The starting design is a 64-residue minibinder that lays its fourth strand alongside a target strand and rests its helix against a target helix. The target is a cobalamin B12-binding domain-containing protein from an uncultured Acetatifactor species, possibly just one domain of it.

Target sequence: MQRCAVDFKFLLVAINAKYIHSNPAVYSLRACAGEKLRRHVELAEYTINQPMAEILADIYARRPDAMGFSCYIWNWRLVRELLGELPKLLPDAAVWLGGPEVSYDADVILREYPQVAGIMVGEGEATFRELLDYYVNGARAAGREGEEPVAKAGSEGEEPVAGAGSGGEEPVAGAG

Starting binder: MEIERAEWTADGYRYRFSAVNEELWQLSSYDEDAEDEEPLSVLLIRRTRRTSELLESWLRRRLR

Structure prediction before any mutation:
């Protein structure tokens, strides 16, 4: 029985300069995800004058499965510090970056921060929707979180039979 | 994964997937009706075991 109702949580994190009470980009990303996927997106807004430990504790308390940071020149130093600590606290949570501060040198940043799963450059609403759809539906299909603690990740689980181990993992060209 | 590139449409967007190099994949999005081939966004994805599984499942669903 596979009513894999995984309660996946993608946390969009904004760290604002003083007097800013909302970050339009994270609100736009959540809004553009559509009604069905939007419920899997939470927003967390902080300010650059909060202690890092306070931000870390709040992110940890939310227990996200993936998180995305909206990076700007005013918050990038703090984001880098968070990137150093988050793998220790949430080693299974995927980290994504976006925003202008990481867009110009995205490939360099990916080499410097191996904990980062990827970077979104430009108007990310469409690509975020695809990423979110995969996490929500892919986690449901690829493997129940509580069922496979050690990931010998099965491919798709579409063929529930036969102990699959037929080698030739890529039967390419529909030879299957 | 052997897919070198793929293209599909969904929800009014056109998407292109390709390998950039041995370390990165790229997903680009375009307005479905855009005349110019300028992407609205690019998602750079690190090529790891975990992201390869993510991408394979995602592409299979989109391309079927």
């Amino acid at each position: 029985m596979q009513r894999c109702a995984v309660d996946f949580k993608f946390l969009l994190v904004a760290i604002n300069a003083k007097y800013i009470h909302s970050n339009p980009a994270v609100y736009s990303l959540r809004a553009c995800a559509g009604e069905k996927l939007r419920r899997h997106v939470e927003l967390a807004e902080y300010t650059i004058n909060q202690p890092m430990a306070e931000i870390l504790a709040d992110i940890y308390a939310r227990r996200p499965d993936a998180m995305g940071f909206s990076c700007y020149i005013w918050n990038w130093r703090l984001v880098r510090e968070l990137l150093g600590e988050l793998p220790k606290l949430l080693p299974d949570a995927a980290v994504w970056l976006g925003g202008p501060e990481v867009s110009y040198d995205a490939d360099v940043i990916l080499r410097e921060y191996p904990q980062v799963a990827g970077i979104m450059v430009g108007e990310g609403e469409a690509t975020f929707r695809e990423l979110l759809d995969y996490y929500v539906n892919g986690a449901r299909a690829a493997g129940r979180e509580g069922e496979e603690p050690v990931a010998k990740a099965g491919s798709e689980g579409e063929e529930p039979v036969a102990g699959a181990g037929s080698g030739g993992e890529e039967p390419v060209a529909g030879a299957g | 994964m052997e897919i070198e590139r793929a293209e599909w449409t969904a929800d009014g967007y056109r998407y292109r997937f390709s390998a950039v190099n041995e370390e990165l994949w790229q997903l680009s999005s375009y307005d479905e009706d855009a005349e110019d081939e300028e992407p609205l966004s690019v998602l750079l994805i690190r090529r790891t075991r975990r992201t390869s599984e993510l991408l394979e499942s995602w592409l299979r669903r989109r391309l079927r």

Binder residues 40 to 46 pair with the target's backbone between A117 and E123, while the binder's helix meets target E130, D133 and Y134. Throughout, residues numbered up to 64 are the binder's, and higher numbers are the target's. All structures and binding outcomes here are predictions, not experimental findings.

## Design 1

Q: Y15 lies against target A126 and E130, R46 hydrogen-bonds to the backbone of L110, Y113, P114 and V116, and R60 grazes E156. What do Y15R, R46A and R60E do?

A: The design scores far below the start, which remains the running best. R15 gains a salt bridge to E130, but the binder moves and A46 touches only W96. Losing R46's hydrogen bonds is a likely cost, though the replacements cannot be separated.

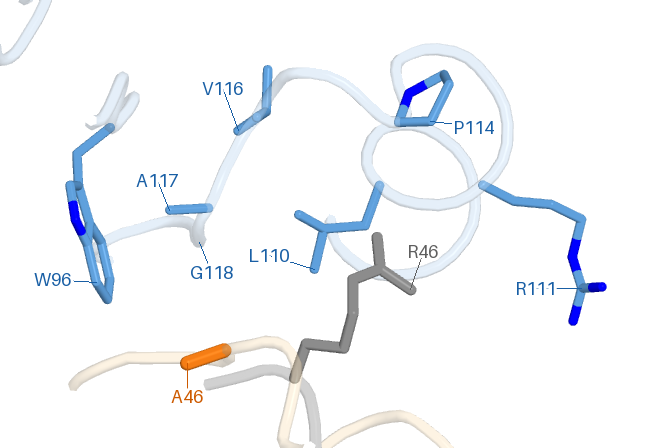
R46A near target W96, L110 and P114, with the old side chain gray, the new one orange and target residues blue. In every panel, a dashed line is a polar contact in that particular model; some don't hold up in repeat predictions, and the text doesn't count them.

## Design 2

Q: V42 pairs with target V121, R46 holds the loop around P114, and R62 forms salt bridges with E130 and D133. How do V42L, R46F and R62Y fare?

A: They score far below the running best, with no reliable binding arrangement predicted. Aromatic rings probably cannot reproduce the two arginines' polar contacts.

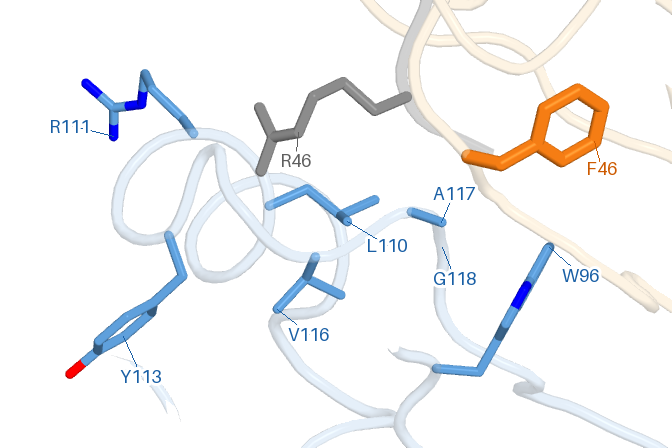
R46F beside target L110, Y113 and V116.

## Design 3

Q: L24 touches target L110, S41 hydrogen-bonds to E123 and T127, and L54 leans on Y134. What about L24S, S41A and L54F?

A: This set scores below the running best. F54 adds contact with L131 as the binder shifts, but S24 hardly reaches L110 and A41 loses serine's hydrogen bonds. Those losses may outweigh the gain.

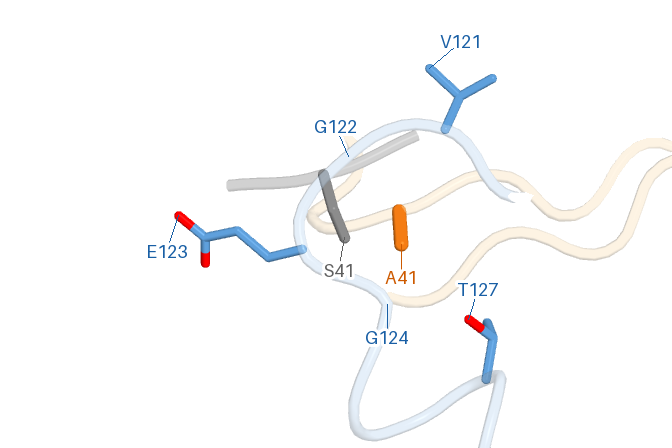
S41A beside target G122, E123 and T127.

## Design 4

Q: S41 nestles against target G122 and E123, R49 has no lasting partner, and R62 pairs with E130 and D133. What follows from S41F, R49Q and R62N?

A: The result scores far below the running best and cannot be placed with confidence. Phenylalanine may be too bulky for serine's niche, and asparagine lacks the charge for salt bridges.

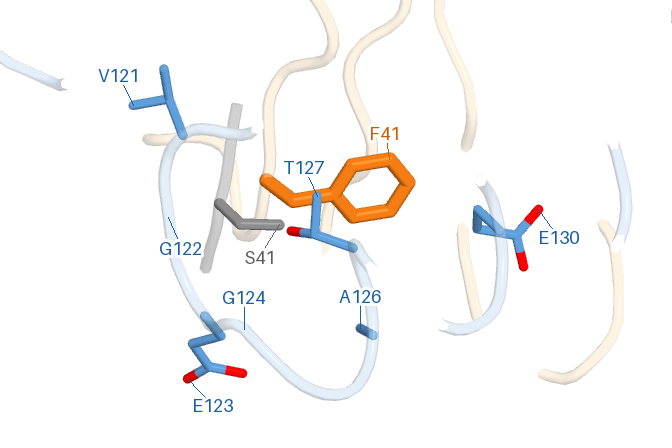
S41F among target G122, E123, G124 and T127.

## Design 5

Q: L44 touches target L110 and pairs with I119, R49 makes no regular contact, and R60 skims E156. Do L44Y, R49E and R60N matter?

A: Together they score about level with the running best and are not kept. Y44 retains the backbone bond and lies against A106 and V121 instead of L110, perhaps an even trade of hydrophobic contacts.

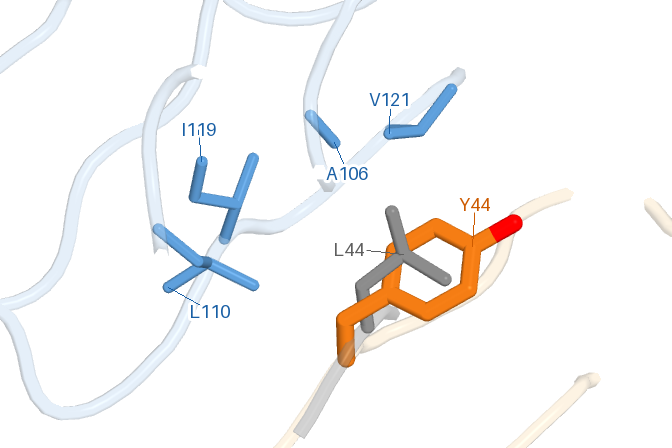
L44Y among target A106, L110, I119 and V121.

## Design 6

Q: L27 rests on target T127 and E130, while E2 and S57 lack stable contacts. What happens with E2R, L27A and S57T?

A: The design scores below the running best. The binder shifts, A27 only brushes T127, L43 leaves it, and T57 just reaches A141. Shortening L27 plausibly leaves a gap against the target helix.

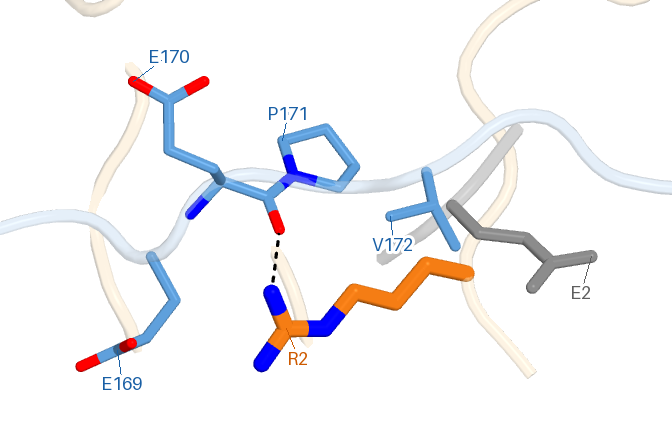
E2R near target E169, E170 and P171, with the old binder overlaid on the new pose.

## Design 7

Q: E23 forms a salt bridge with target R111, V42 pairs with V121, and L54 touches Y134. How do E23R, V42T and L54R compare?

A: They score above the start, and all three carry forward in the new running best. With the binder repositioned, R54 lies along Y134, hydrogen-bonds to its backbone and forms a salt bridge with E156. T42 keeps the strand pairing, and R23 touches G176. Arginine's long stem and polar tip may suit position 54, though no replacement is tested alone.

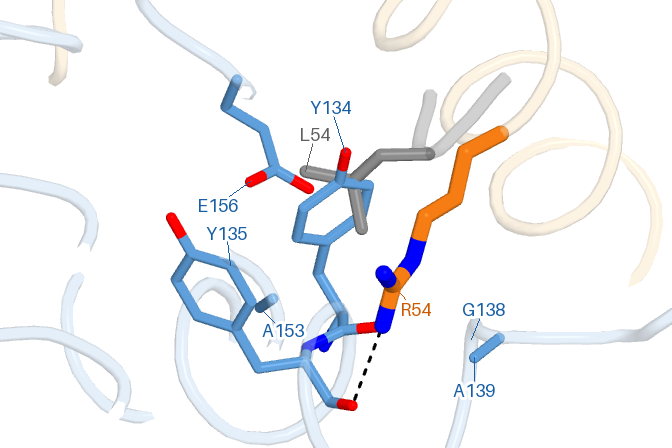
L54R near target Y134, Y135 and E156, with the old binder overlaid on the new pose.

## Design 8

Q: R46 bonds to the backbone of target L110, Y113 and V116, T48 has no consistent partner, and R62 pairs with E130. What comes of R46L, T48N and R62E?

A: This combination scores far below the running best. L46 keeps only its backbone bond to A117, and E62 puts negative charge beside E130 and D133. Lost hydrogen bonds and repulsion probably both contribute.

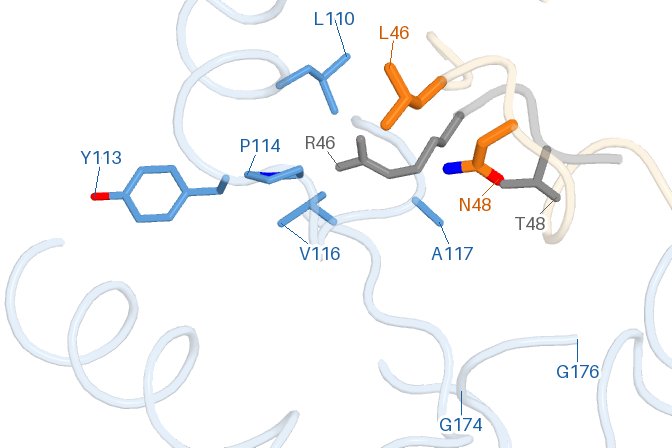
R46L and T48N with target L110, Y113, P114 and A117.

## Design 9

Q: L44 touches target L110, and R50 has no settled contact. W58 lies against E130, Y134 and G138 and hydrogen-bonds to D133. Where do L44Y, R50E and W58L land?

A: The design scores above the running best and takes its place. Y44 covers A106 and V121, and L58 touches D133. The binder resettles, bringing N21, R23 and L24 onto target D107 while giving up some contacts elsewhere. That new patch may explain the gain. Since L44Y also appears in the unchanged result of design 5, tyrosine alone cannot be credited.

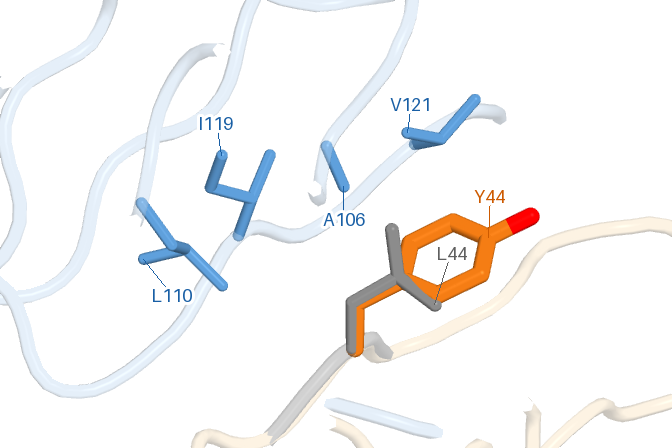
L44Y beside target A106, L110, I119 and V121.

## Design 10

Q: Y13 touches target A126, L40 pairs with E123, and R61 engages D133 and N137. What is the effect of Y13F, L40M and R61G?

A: They score below the running best. F13 and M40 preserve the old contacts, but G61 loses the salt bridge and hydrogen bond to D133, making it the likeliest cause. Glycine also tends to destabilize helices.

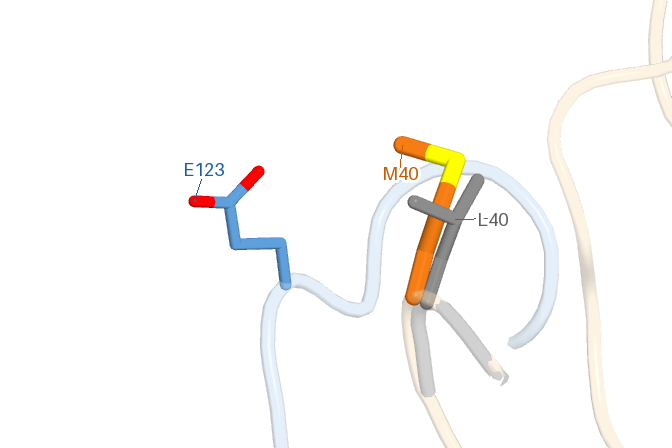
L40M beside target E123.

## Design 11

Q: L40 pairs with target E123, L43 sits among W96, M120 and L131, and R46 grips the P114 loop. How about L40A, L43R and R46V?

A: The design scores far below the running best, and no dependable placement emerges. It probably suffers from putting charge into a hydrophobic patch while removing R46's side-chain hydrogen bonds.

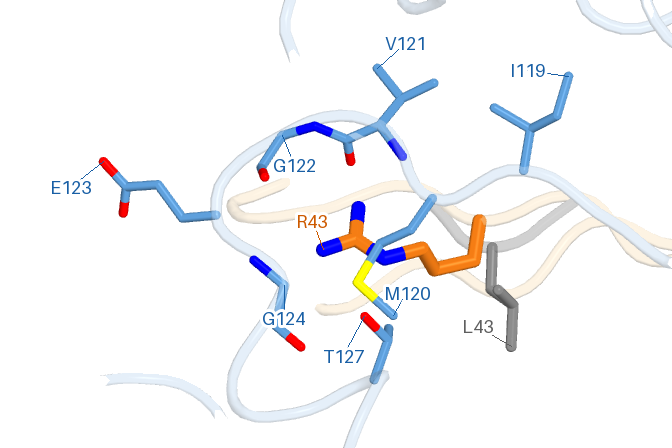
L43R near target M120, V121 and T127, with the variant overlaid on the earlier design's pose.

## Design 12

Q: R23 forms a salt bridge with target D107, L27 touches E130, and L40 pairs with E123. What do R23V, L27V and L40S bring?

A: This trio scores far below the running best. S40 keeps its backbone bond as the binder moves, but V23 loses D107 and V27 only grazes T127. The missing salt bridge and thinner packing are both plausible causes.

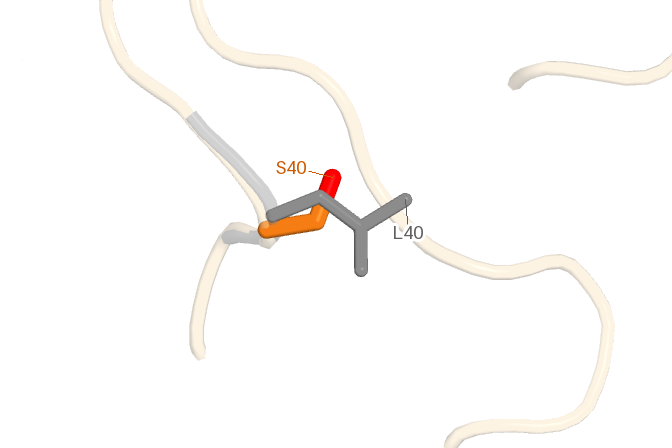
L40S, with the old binder overlaid on the new pose and no target residue close enough to draw.

## Design 13

Q: R23 pairs with target D107 near R111, while E50 and E56 have no persistent contacts. What if R23E, E50R and E56R reverse all three charges?

A: The reversals score far below the running best. None of the new residues holds a target contact, and the hydrogen bonds from N21 to D107 and R54 to Y134 disappear. E23 pairs with R111 in the starting design, but here D107 may repel it. The helix replacements could also contribute.

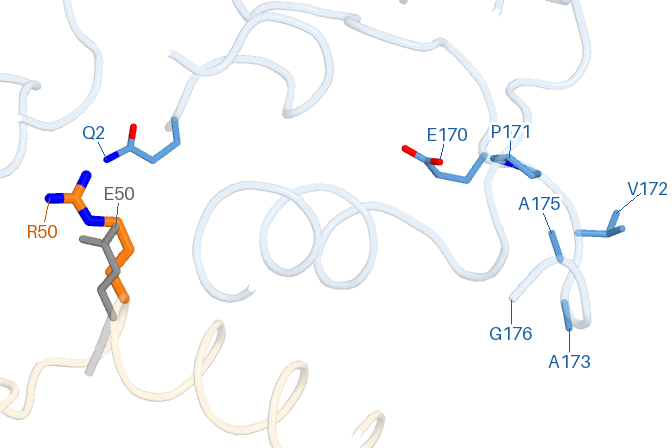
E50R near target E170, P171 and V172.

## Design 14

Q: Y15 covers target A126 and E130, R23 pairs with D107, and S41 bonds to E123 and T127. How does the binder take Y15D, R23Y and S41N?

A: It scores far below the running best, with its position too uncertain to read contacts from. Possibly D15 is repelled by E130, Y23 forfeits the salt bridge, and N41 crowds a tight space.

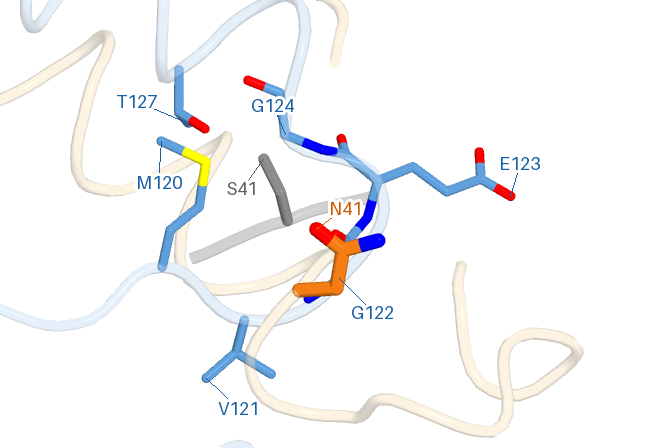
S41N near target G122, E123 and T127, with the variant overlaid on the earlier design's pose.

## Design 15

Q: S29 brushes target A126 and T127, I45 touches W96, and R54 lies along Y134 and Y135. What results from S29H, I45Y and R54Q?

A: The design scores below the running best. H29 sits more fully on A126 and T127, Y45 adds L131 and Y134, and Q54 keeps the hydrogen bond to Y134. The contacts do not clearly explain the drop, although L58 and R61 each lose an interaction with D133.

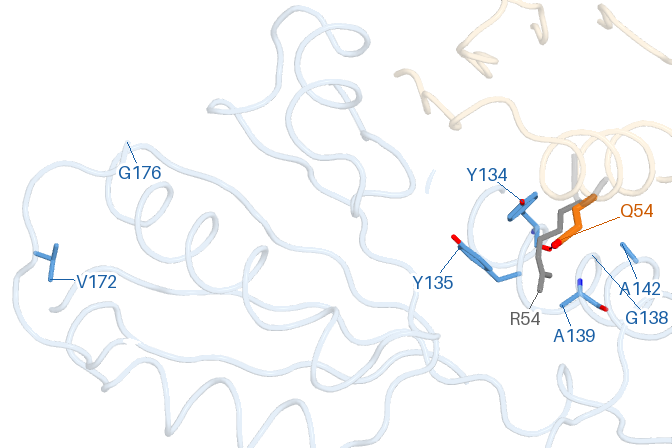
R54Q beside target Y134, Y135 and G138.

## Design 16

Q: R23 pairs with target D107, Y44 covers A106 and V121, and E50 has no regular partner. How do R23N, Y44N and E50I perform?

A: They score far below the running best. I50 finds W96 and Y134, and N44 bonds to the I119 backbone, but the ring's packing is gone and positions 21, 23 and 24 all release D107. Those losses likely dominate.

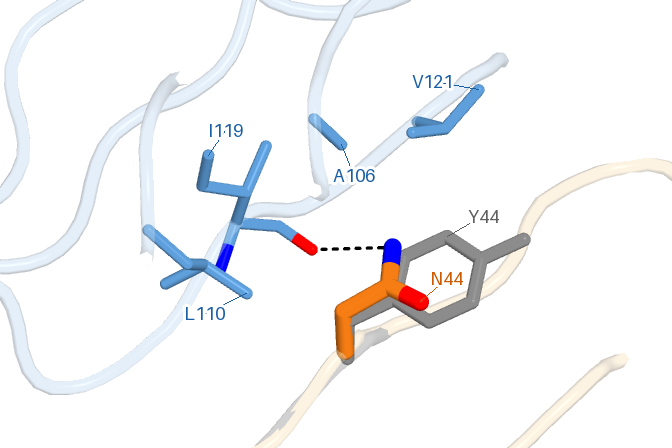
Y44N among target A106, L110, I119 and V121.

## What this target wants

Design 9 is the overall best and scores far above the start, carrying E23R, V42T, L44Y, R50E, L54R and W58L.

Final binder: MEIERAEWTADGYRYRFSAVNERLWQLSSYDEDAEDEEPLSTLYIRRTRETSERLESLLRRRLR

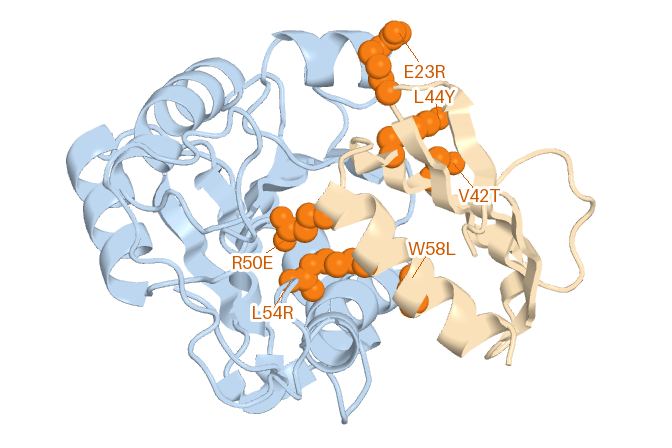
The whole final complex, with the target pale blue, the binder pale orange and side chains that differ from the start as orange spheres.

The predictions favor a binder strand at positions 40 to 46 that pairs with the target's backbone. Along it, they favor a small hydrogen-bonding serine at 41, a hydrophobic residue at 43 against target W96, M120 and L131, leucine or tyrosine at 44, and arginine at 46 to reach the backbone around P114.

Around that strand, the best modelled interface uses arginine at 23 for target D107, hydrophobic packing at 15, 24 and 27, arginine at 54 along Y134, and positive charges at 61 and 62 facing D133 and E130.

The predictions argue against bulk at 41, charge at 43, losing R46, shrinking L24 or L27, and acidic side chains facing D107, E130 or D133. Because every design changes three residues at once, each of these preferences is an inference.